# Editing a nanobody against a DUF3887 protein

The target is a DUF3887 domain-containing protein from Gammaproteobacteria.

Target sequence: MKTRLMLLTAAIALSGCNNAMDSMPDPSPGQEKAAQVAYEDLRDGKYDEFLAQLEPKLQAEFQNNEKIMKRFSRSIPQGEYKSKTIMRKSFEENNGKPSEYKVSYEIAYPKNLVQYDVSFDQPNGSTKIRNFNIQVFGE

Starting nanobody, numbered sequentially along the chain: QVQLQESGGGLVQAGGSLRLSCAVSGIPISSLLMYWYRQAPGKQRELVAIISGAGNTFYADSAKGRFTISRDNTKNTVYLQMDNLKPEDTAVYYCNANVFYLSYWGQGTQVTVSS

Predicted complex (target, then binder):
Amino acid sequence: MKTRLMLLTAAIALSGCNNAMDSMPDPSPGQEKAAQVAYEDLRDGKYDEFLAQLEPKLQAEFQNNEKIMKRFSRSIPQGEYKSKTIMRKSFEENNGKPSEYKVSYEIAYPKNLVQYDVSFDQPNGSTKIRNFNIQVFGE
Amino acid sequence: QVQLQESGGGLVQAGGSLRLSCAVSGIPISSLLMYWYRQAPGKQRELVAIISGAGNTFYADSAKGRFTISRDNTKNTVYLQMDNLKPEDTAVYYCNANVFYLSYWGQGTQVTVSS
Repeated sequence: MKTRLMLLTAAIALSGCNNAMDSMPDPSPGQEKAAQVAYEDLRDGKYDEFLAQLEPKLQAEFQNNEKIMKRFSRSIPQGEYKSKTIMRKSFEENNGKPSEYKVSYEIAYPKNLVQYDVSFDQPNGSTKIRNFNIQVFGE
Repeated sequence: QVQLQESGGGLVQAGGSLRLSCAVSGIPISSLLMYWYRQAPGKQRELVAIISGAGNTFYADSAKGRFTISRDNTKNTVYLQMDNLKPEDTAVYYCNANVFYLSYWGQGTQVTVSS
């Protein structure tokens, strides 16, 4: 996945007063729904619907890398997960760089563990997904 | 700045035990999936075990029943207890975490299991 690897900014101390979980807003209801719907559409192979949840730049990157999108789709466990929790929330706001509100979910299944990363422009902002990644571990 | 540092490796006889530690600085381990990998000479790096912030654990088949991953959030440290070690467990063991798109690795700790 080319652009899901926004490598340059995340290695630095994120947010000045890194009070990650307690002081950072949860995703808005619209952002939470967008994250959930994108996950489900990708799991179910509904690629056009999945792409519609993404900002245009990310959408174009998946359209140029269909094999990666299909690999993500195949990796997502079928069936109901046992739990979904927010692992981490952060907001990166740097002069000269686009802002990014990042949310990581832990999604636990009976035999799998998923780290689901999505980002948006800002807390309570757009419901279009700016960056997206899924890592699946287990059977 | 996020840093991971492994310790606890060494030379041990087959059937013995070791406990590896991964000390993490710069980020609470409660907000991460924490991984142990290993790499034997001439082989690809392979997953050994995972522990989540919620306490869910997963093990590779080669580790099940012999290895236990755990954590101590107050020390911000992840452990790998390795029991009934076999020569096939000889490898450099690495801890790893992924913060969004960034992957952080420790330097590794050598485990050598002699017959």

Every structure and binding effect here is a computed prediction, and nothing has been measured.

## CDR1 and CDR3 on the target's strands

The first mutant is S31H, in CDR1, where the serine rests against target R88. Honestly, it looks like a step backward for predicted binding. H31 touches target M21 in place of R88. Elsewhere, binder F100 reaches target S119, while binder A54 loses its backbone hydrogen bond to target E106. The ring may be too bulky to sit where serine does, so the starting design remains the baseline.

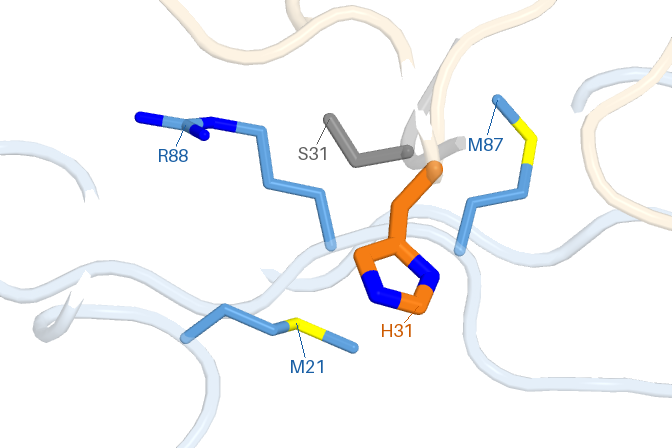
S31H near target M21, M87 and R88, with the old side chain gray, the new one orange and target residues blue. Each close-up shows one of several predicted models, with close polar atoms joined by dashes; only those that persist from model to model count as bonds in the text.

L33S replaces a CDR1 leucine lying against target M87 and E106. For this edit, predicted binding is much lower. The mutant has no reliable pose, so there are no new contacts to read. My guess is that a small, polar serine cannot supply the nonpolar surface this spot needs. The leucine stays.

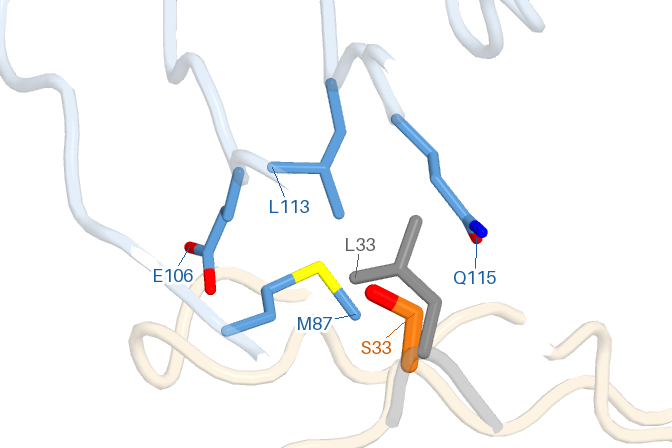
L33S laid onto the earlier pose, with target M87, E106, L113 and Q115.

Y101F removes the hydroxyl from a CDR3 tyrosine that hydrogen bonds to target E100. The edit improves predicted binding. The binder repositions, and F101 lies across target K102, D117, V118, S119, N131, F132 and N133. Binder S31 gains a hydrogen bond to target R88, F100 also meets R88, and framework L47 reaches target F137, although binder S52 and A54 lose their contacts with target E106. Probably a fully nonpolar side chain settles onto these strands more easily, with no hydroxyl to satisfy. Y101F joins the baseline.

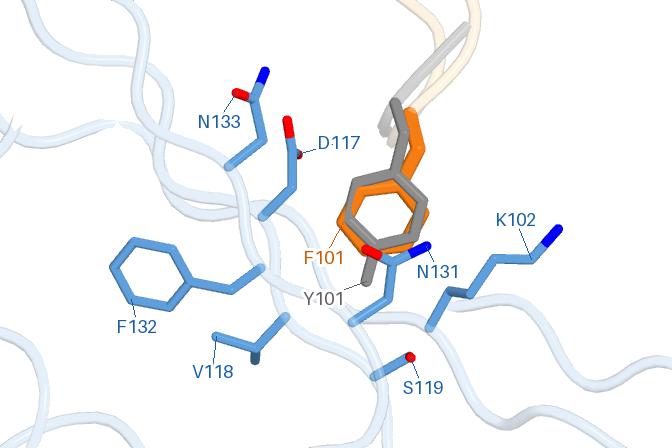
Y101F with target K102, D117, S119 and N131 to N133, the old binder laid onto the new pose.

## CDR1 around target M87 and R88

L33N changes a leucine that, in the current baseline, touches target M87, E106, L113 and Q115. The change hurts predicted binding and is dropped. In a shifted pose, asparagine keeps M87 and hydrogen bonds to Q115, but loses E106 and L113. It is close to leucine in size, which suggests that nonpolar character matters here and one hydrogen bond does not replace it.

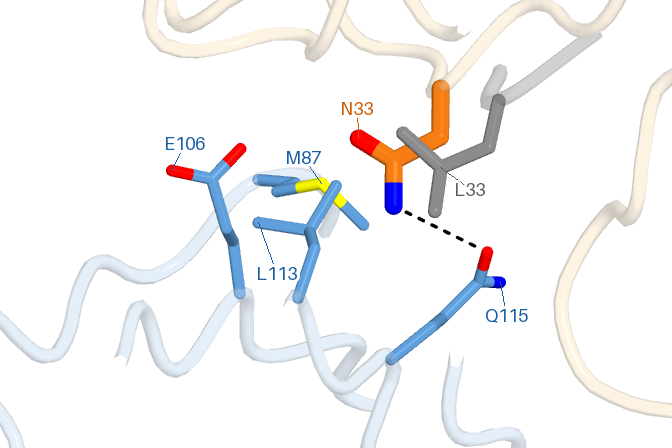
L33N with target M87, E106, L113 and Q115.

Next door, L32W enlarges a leucine that leans on target R88. Relative to the baseline, the mutant is predicted to be a far poorer binder. Tryptophan touches R88 and adds target S104, and binder S52 regains target E106. But the pose moves, pulling binder I27 off R88 and L33 off target M87, and breaking the hydrogen bond from S31 to R88. The big ring seems to gain its contact by displacing its neighbors, so L32 is kept.

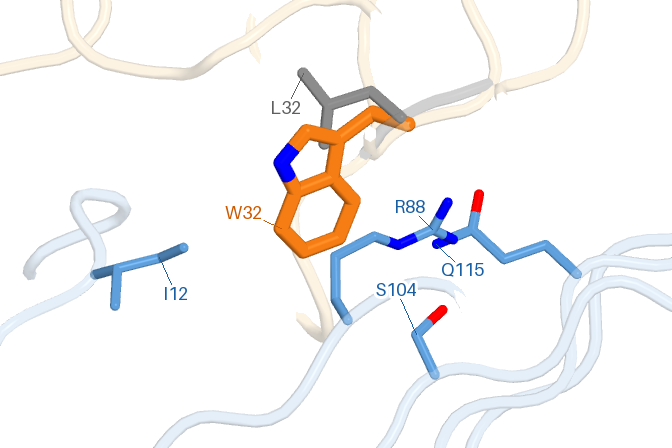
L32W with target R88, S104 and Q115, the old binder laid onto the new pose.

S31D puts a negative charge where the serine now touches and hydrogen bonds to target R88. Honestly, this one looks like a wash in the prediction. The pose shifts and aspartate forms a salt bridge with R88. That probably just exchanges one good polar contact for another, with the cost of stripping water from two charges offsetting their attraction. The baseline keeps serine.

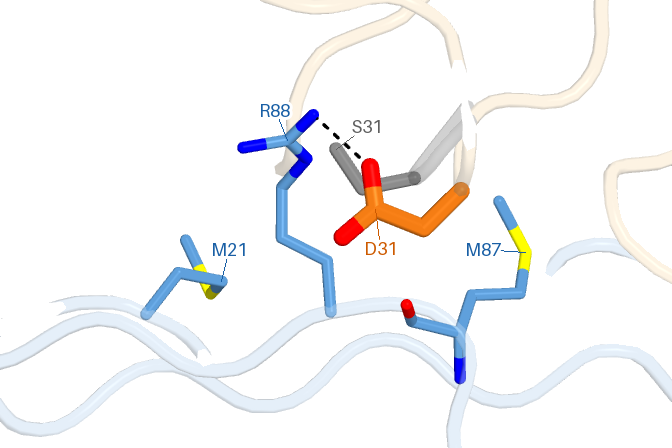
S31D with target M21, M87 and R88, the old binder laid onto the new pose.

L33R brings a long, positive side chain to the leucine's spot among target M87, E106, L113 and Q115. For L33R, modelled binding is far lower. Arginine forms a salt bridge with E106 and touches L113, Q115 and target F137, but the binder shifts and the M87 contact disappears. Together with serine and asparagine, this suggests the site dislikes polar replacements, even with a complementary charge available. L33 stays.

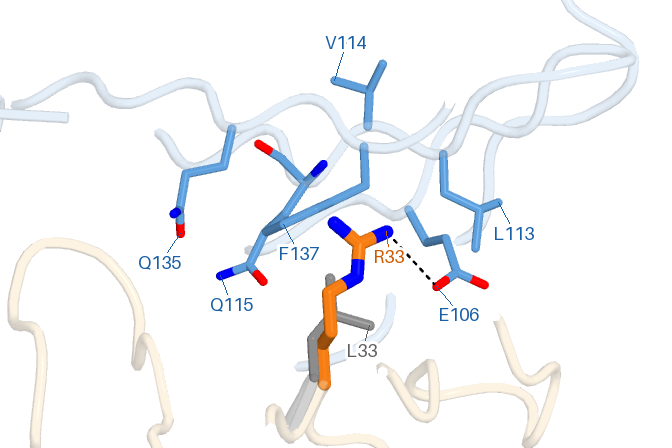
L33R with target E106, L113, Q115 and F137, the old binder laid onto the new pose.

## The CDR2 flank and the CDR3 aromatics

T57G strips the side chain from a CDR2 threonine that has no consistent contact with the target. It has essentially no effect on predicted binding and is not kept. Glycine makes no steady contact either. As the pose shifts, binder S52 meets target L113 and G53 makes a backbone hydrogen bond to target E106, while S31 loses its bond to target R88. These changes may simply cancel.

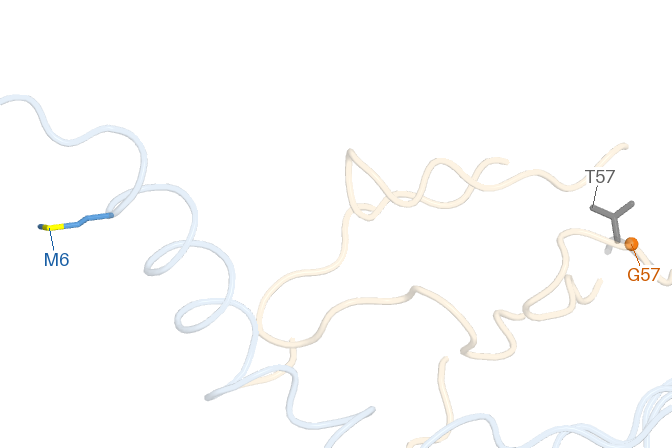
T57G, with target M6 drawn.

Y59I swaps out another CDR2 residue with no lasting hold on the target. The change is neutral for predicted binding. Isoleucine also stays clear, and the only gain is binder N56 touching target L113. The position seems to lie outside the working interface, and the baseline is unchanged.

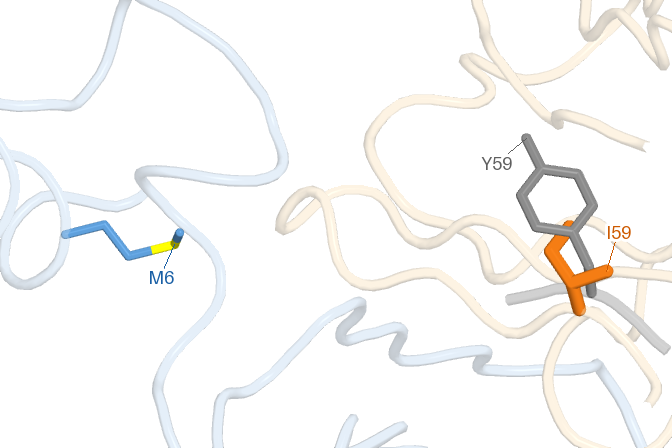
Y59I, with target M6 drawn.

Back in CDR3, F101L replaces the ring spanning target K102, D117 to S119 and N131 to N133. Relative to the baseline, this is predicted to be an equivalent binder. Leucine touches only N133, but the pose shifts and binder F100 moves onto D117, V118 and S119. In doing so F100 leaves target R88 and K89, and S31 loses its hydrogen bond to R88. The neighboring ring appears to cover for the missing one, so a nonpolar residue at 101 may suffice without being aromatic. F101 is retained.

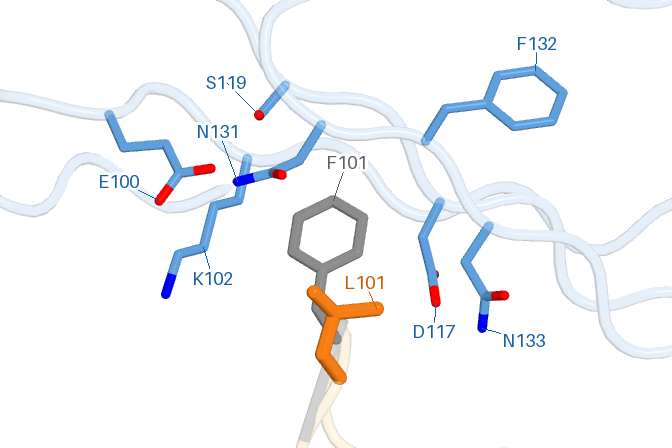
F101L with target K102, D117, S119 and N131 to N133.

Y59G removes the whole side chain of that noncontacting CDR2 tyrosine. Honestly, the modelled result looks like a wash. The pose moves, but glycine finds no steady partner, supporting the idea that this side chain contributes little to the interface. The edit is not adopted.

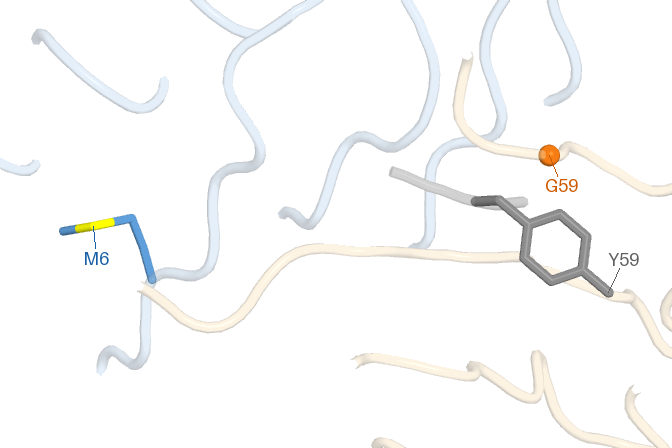
Y59G, with target M6 drawn.

Y59F takes only the hydroxyl off the same tyrosine, which sits clear of the target. For Y59F, predicted binding is steady. Phenylalanine just grazes target F137, apparently too lightly to matter. The baseline keeps Y59.

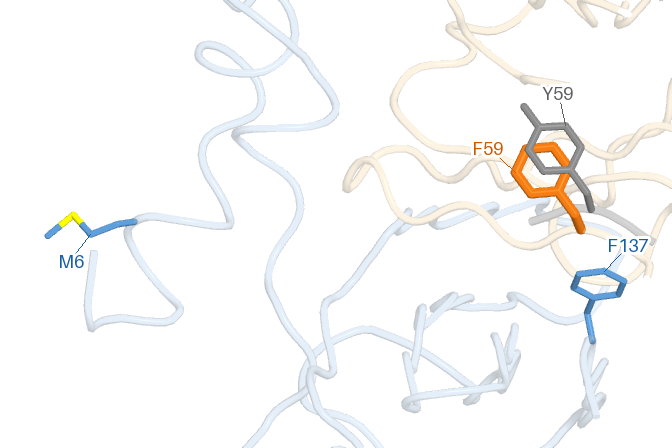
Y59F with target M6 and F137.

F100M replaces the CDR3 ring that covers target R88, K89, S90, K102, V103 and S104. The edit greatly weakens predicted binding. In a shifted pose, methionine holds only R88, K102 and V103, and binder L47 comes off target F137. A broad, flat ring can bridge neighboring strands and lie against the carbon stems of arginine and lysine, which a thin, flexible chain probably does less well. F100 stays.

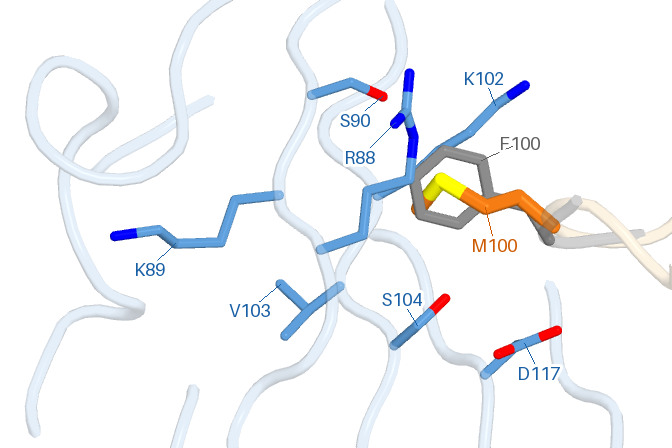
F100M with target R88 to S90 and K102 to S104.

## CDR2 and CDR1 near target E106 and F137

N56Y puts a ring in place of a CDR2 asparagine that only brushes target E106. The change is neutral for computed binding. The binder shifts and tyrosine settles against target A108, likely too small and peripheral a contact to help. It is not carried forward.

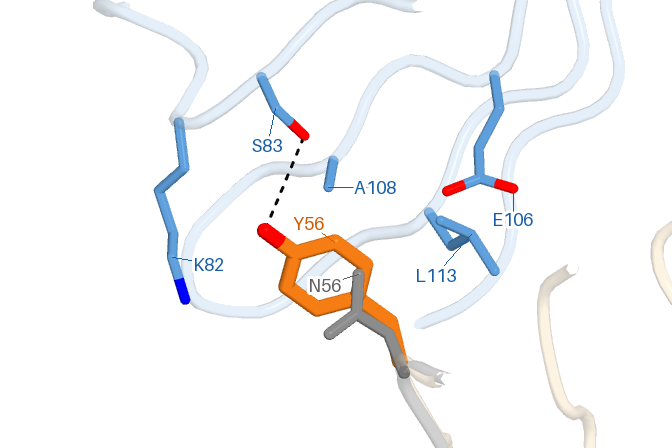
N56Y with target E106, A108 and L113, the old binder laid onto the new pose.

G53I adds a branched side chain to a CDR2 glycine that hardly reaches target E106. Relative to the baseline, the mutant is predicted to be a better binder. With the pose adjusted, isoleucine sits against target T85 and M87, and its backbone hydrogen bonds to E106, although binder L47 loses target F137. The backbone bond also appeared with T57G without any benefit, so the new nonpolar packing is the likelier reason. G53I joins the baseline.

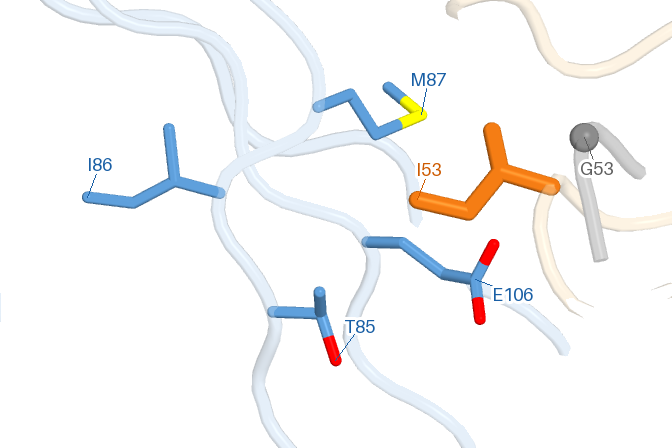
G53I with target T85, I86, M87 and E106.

Y35M exchanges a CDR1 tyrosine resting on target F137 for a slimmer side chain. Honestly, the prediction looks like an improvement. Methionine keeps the F137 contact, while binder L33 now reaches F137 too and binder I50 gains target L113. The flexible chain plausibly lets its neighbors close in around this hydrophobic patch. The edit is kept.

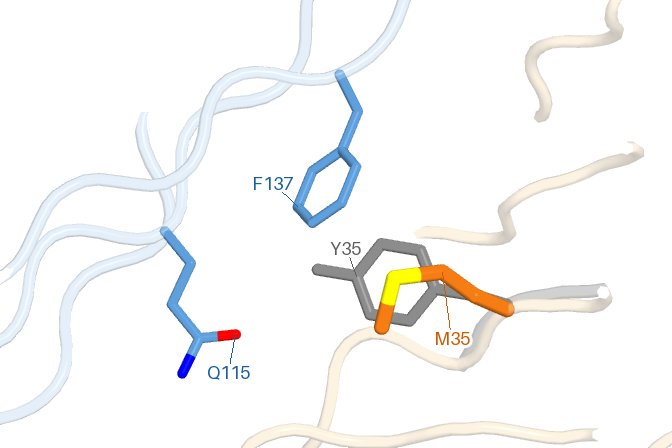
Y35M with target Q115 and F137.

## The whole interface

The best design carries Y35M/G53I/Y101F. It is predicted to bind far better than the start, and its modelled interface is confident.

Final sequence: QVQLQESGGGLVQAGGSLRLSCAVSGIPISSLLMMWYRQAPGKQRELVAIISIAGNTFYADSAKGRFTISRDNTKNTVYLQMDNLKPEDTAVYYCNANVFFLSYWGQGTQVTVSS

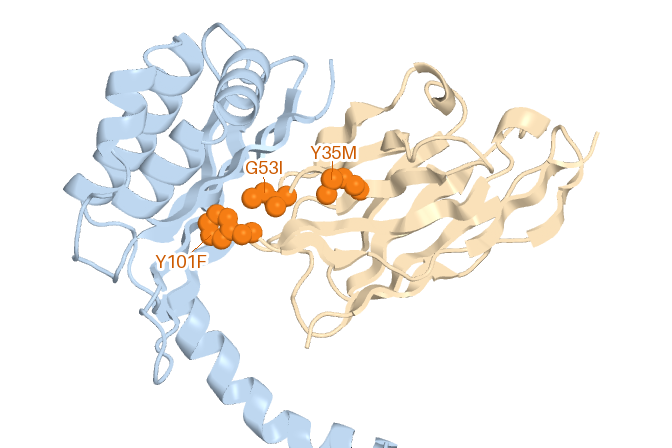
The final complex, with the target pale blue, the binder pale orange and the side chains that differ from the start as orange spheres.

The predictions favor nonpolar coverage of the target's strands. In CDR3, they want a broad ring at binder position 100, across target R88 to S90 and K102 to S104. Position 101 prefers phenylalanine to tyrosine, with leucine a comparable alternative. Around target T85, M87, L113 and F137, they favor leucine at 33, isoleucine at 53 and methionine at 35, supported by binder L47, I50 and F58.

Polar contacts complete the modelled interface. A small residue at 31, serine or aspartate, pairs with target R88, and the backbone at 53 bonds to target E106. Binder N98, which was never varied, bonds to target Q115 and Q135. Positions 56, 57 and 59 tolerate the edits tried but offer no predicted gain.

The things to avoid, going by these predictions, are bulky rings at 31 or 32, polar or charged residues at 33, and a thinner chain at 100. On this surface, a new hydrogen bond or salt bridge looks like a poor trade for good nonpolar packing.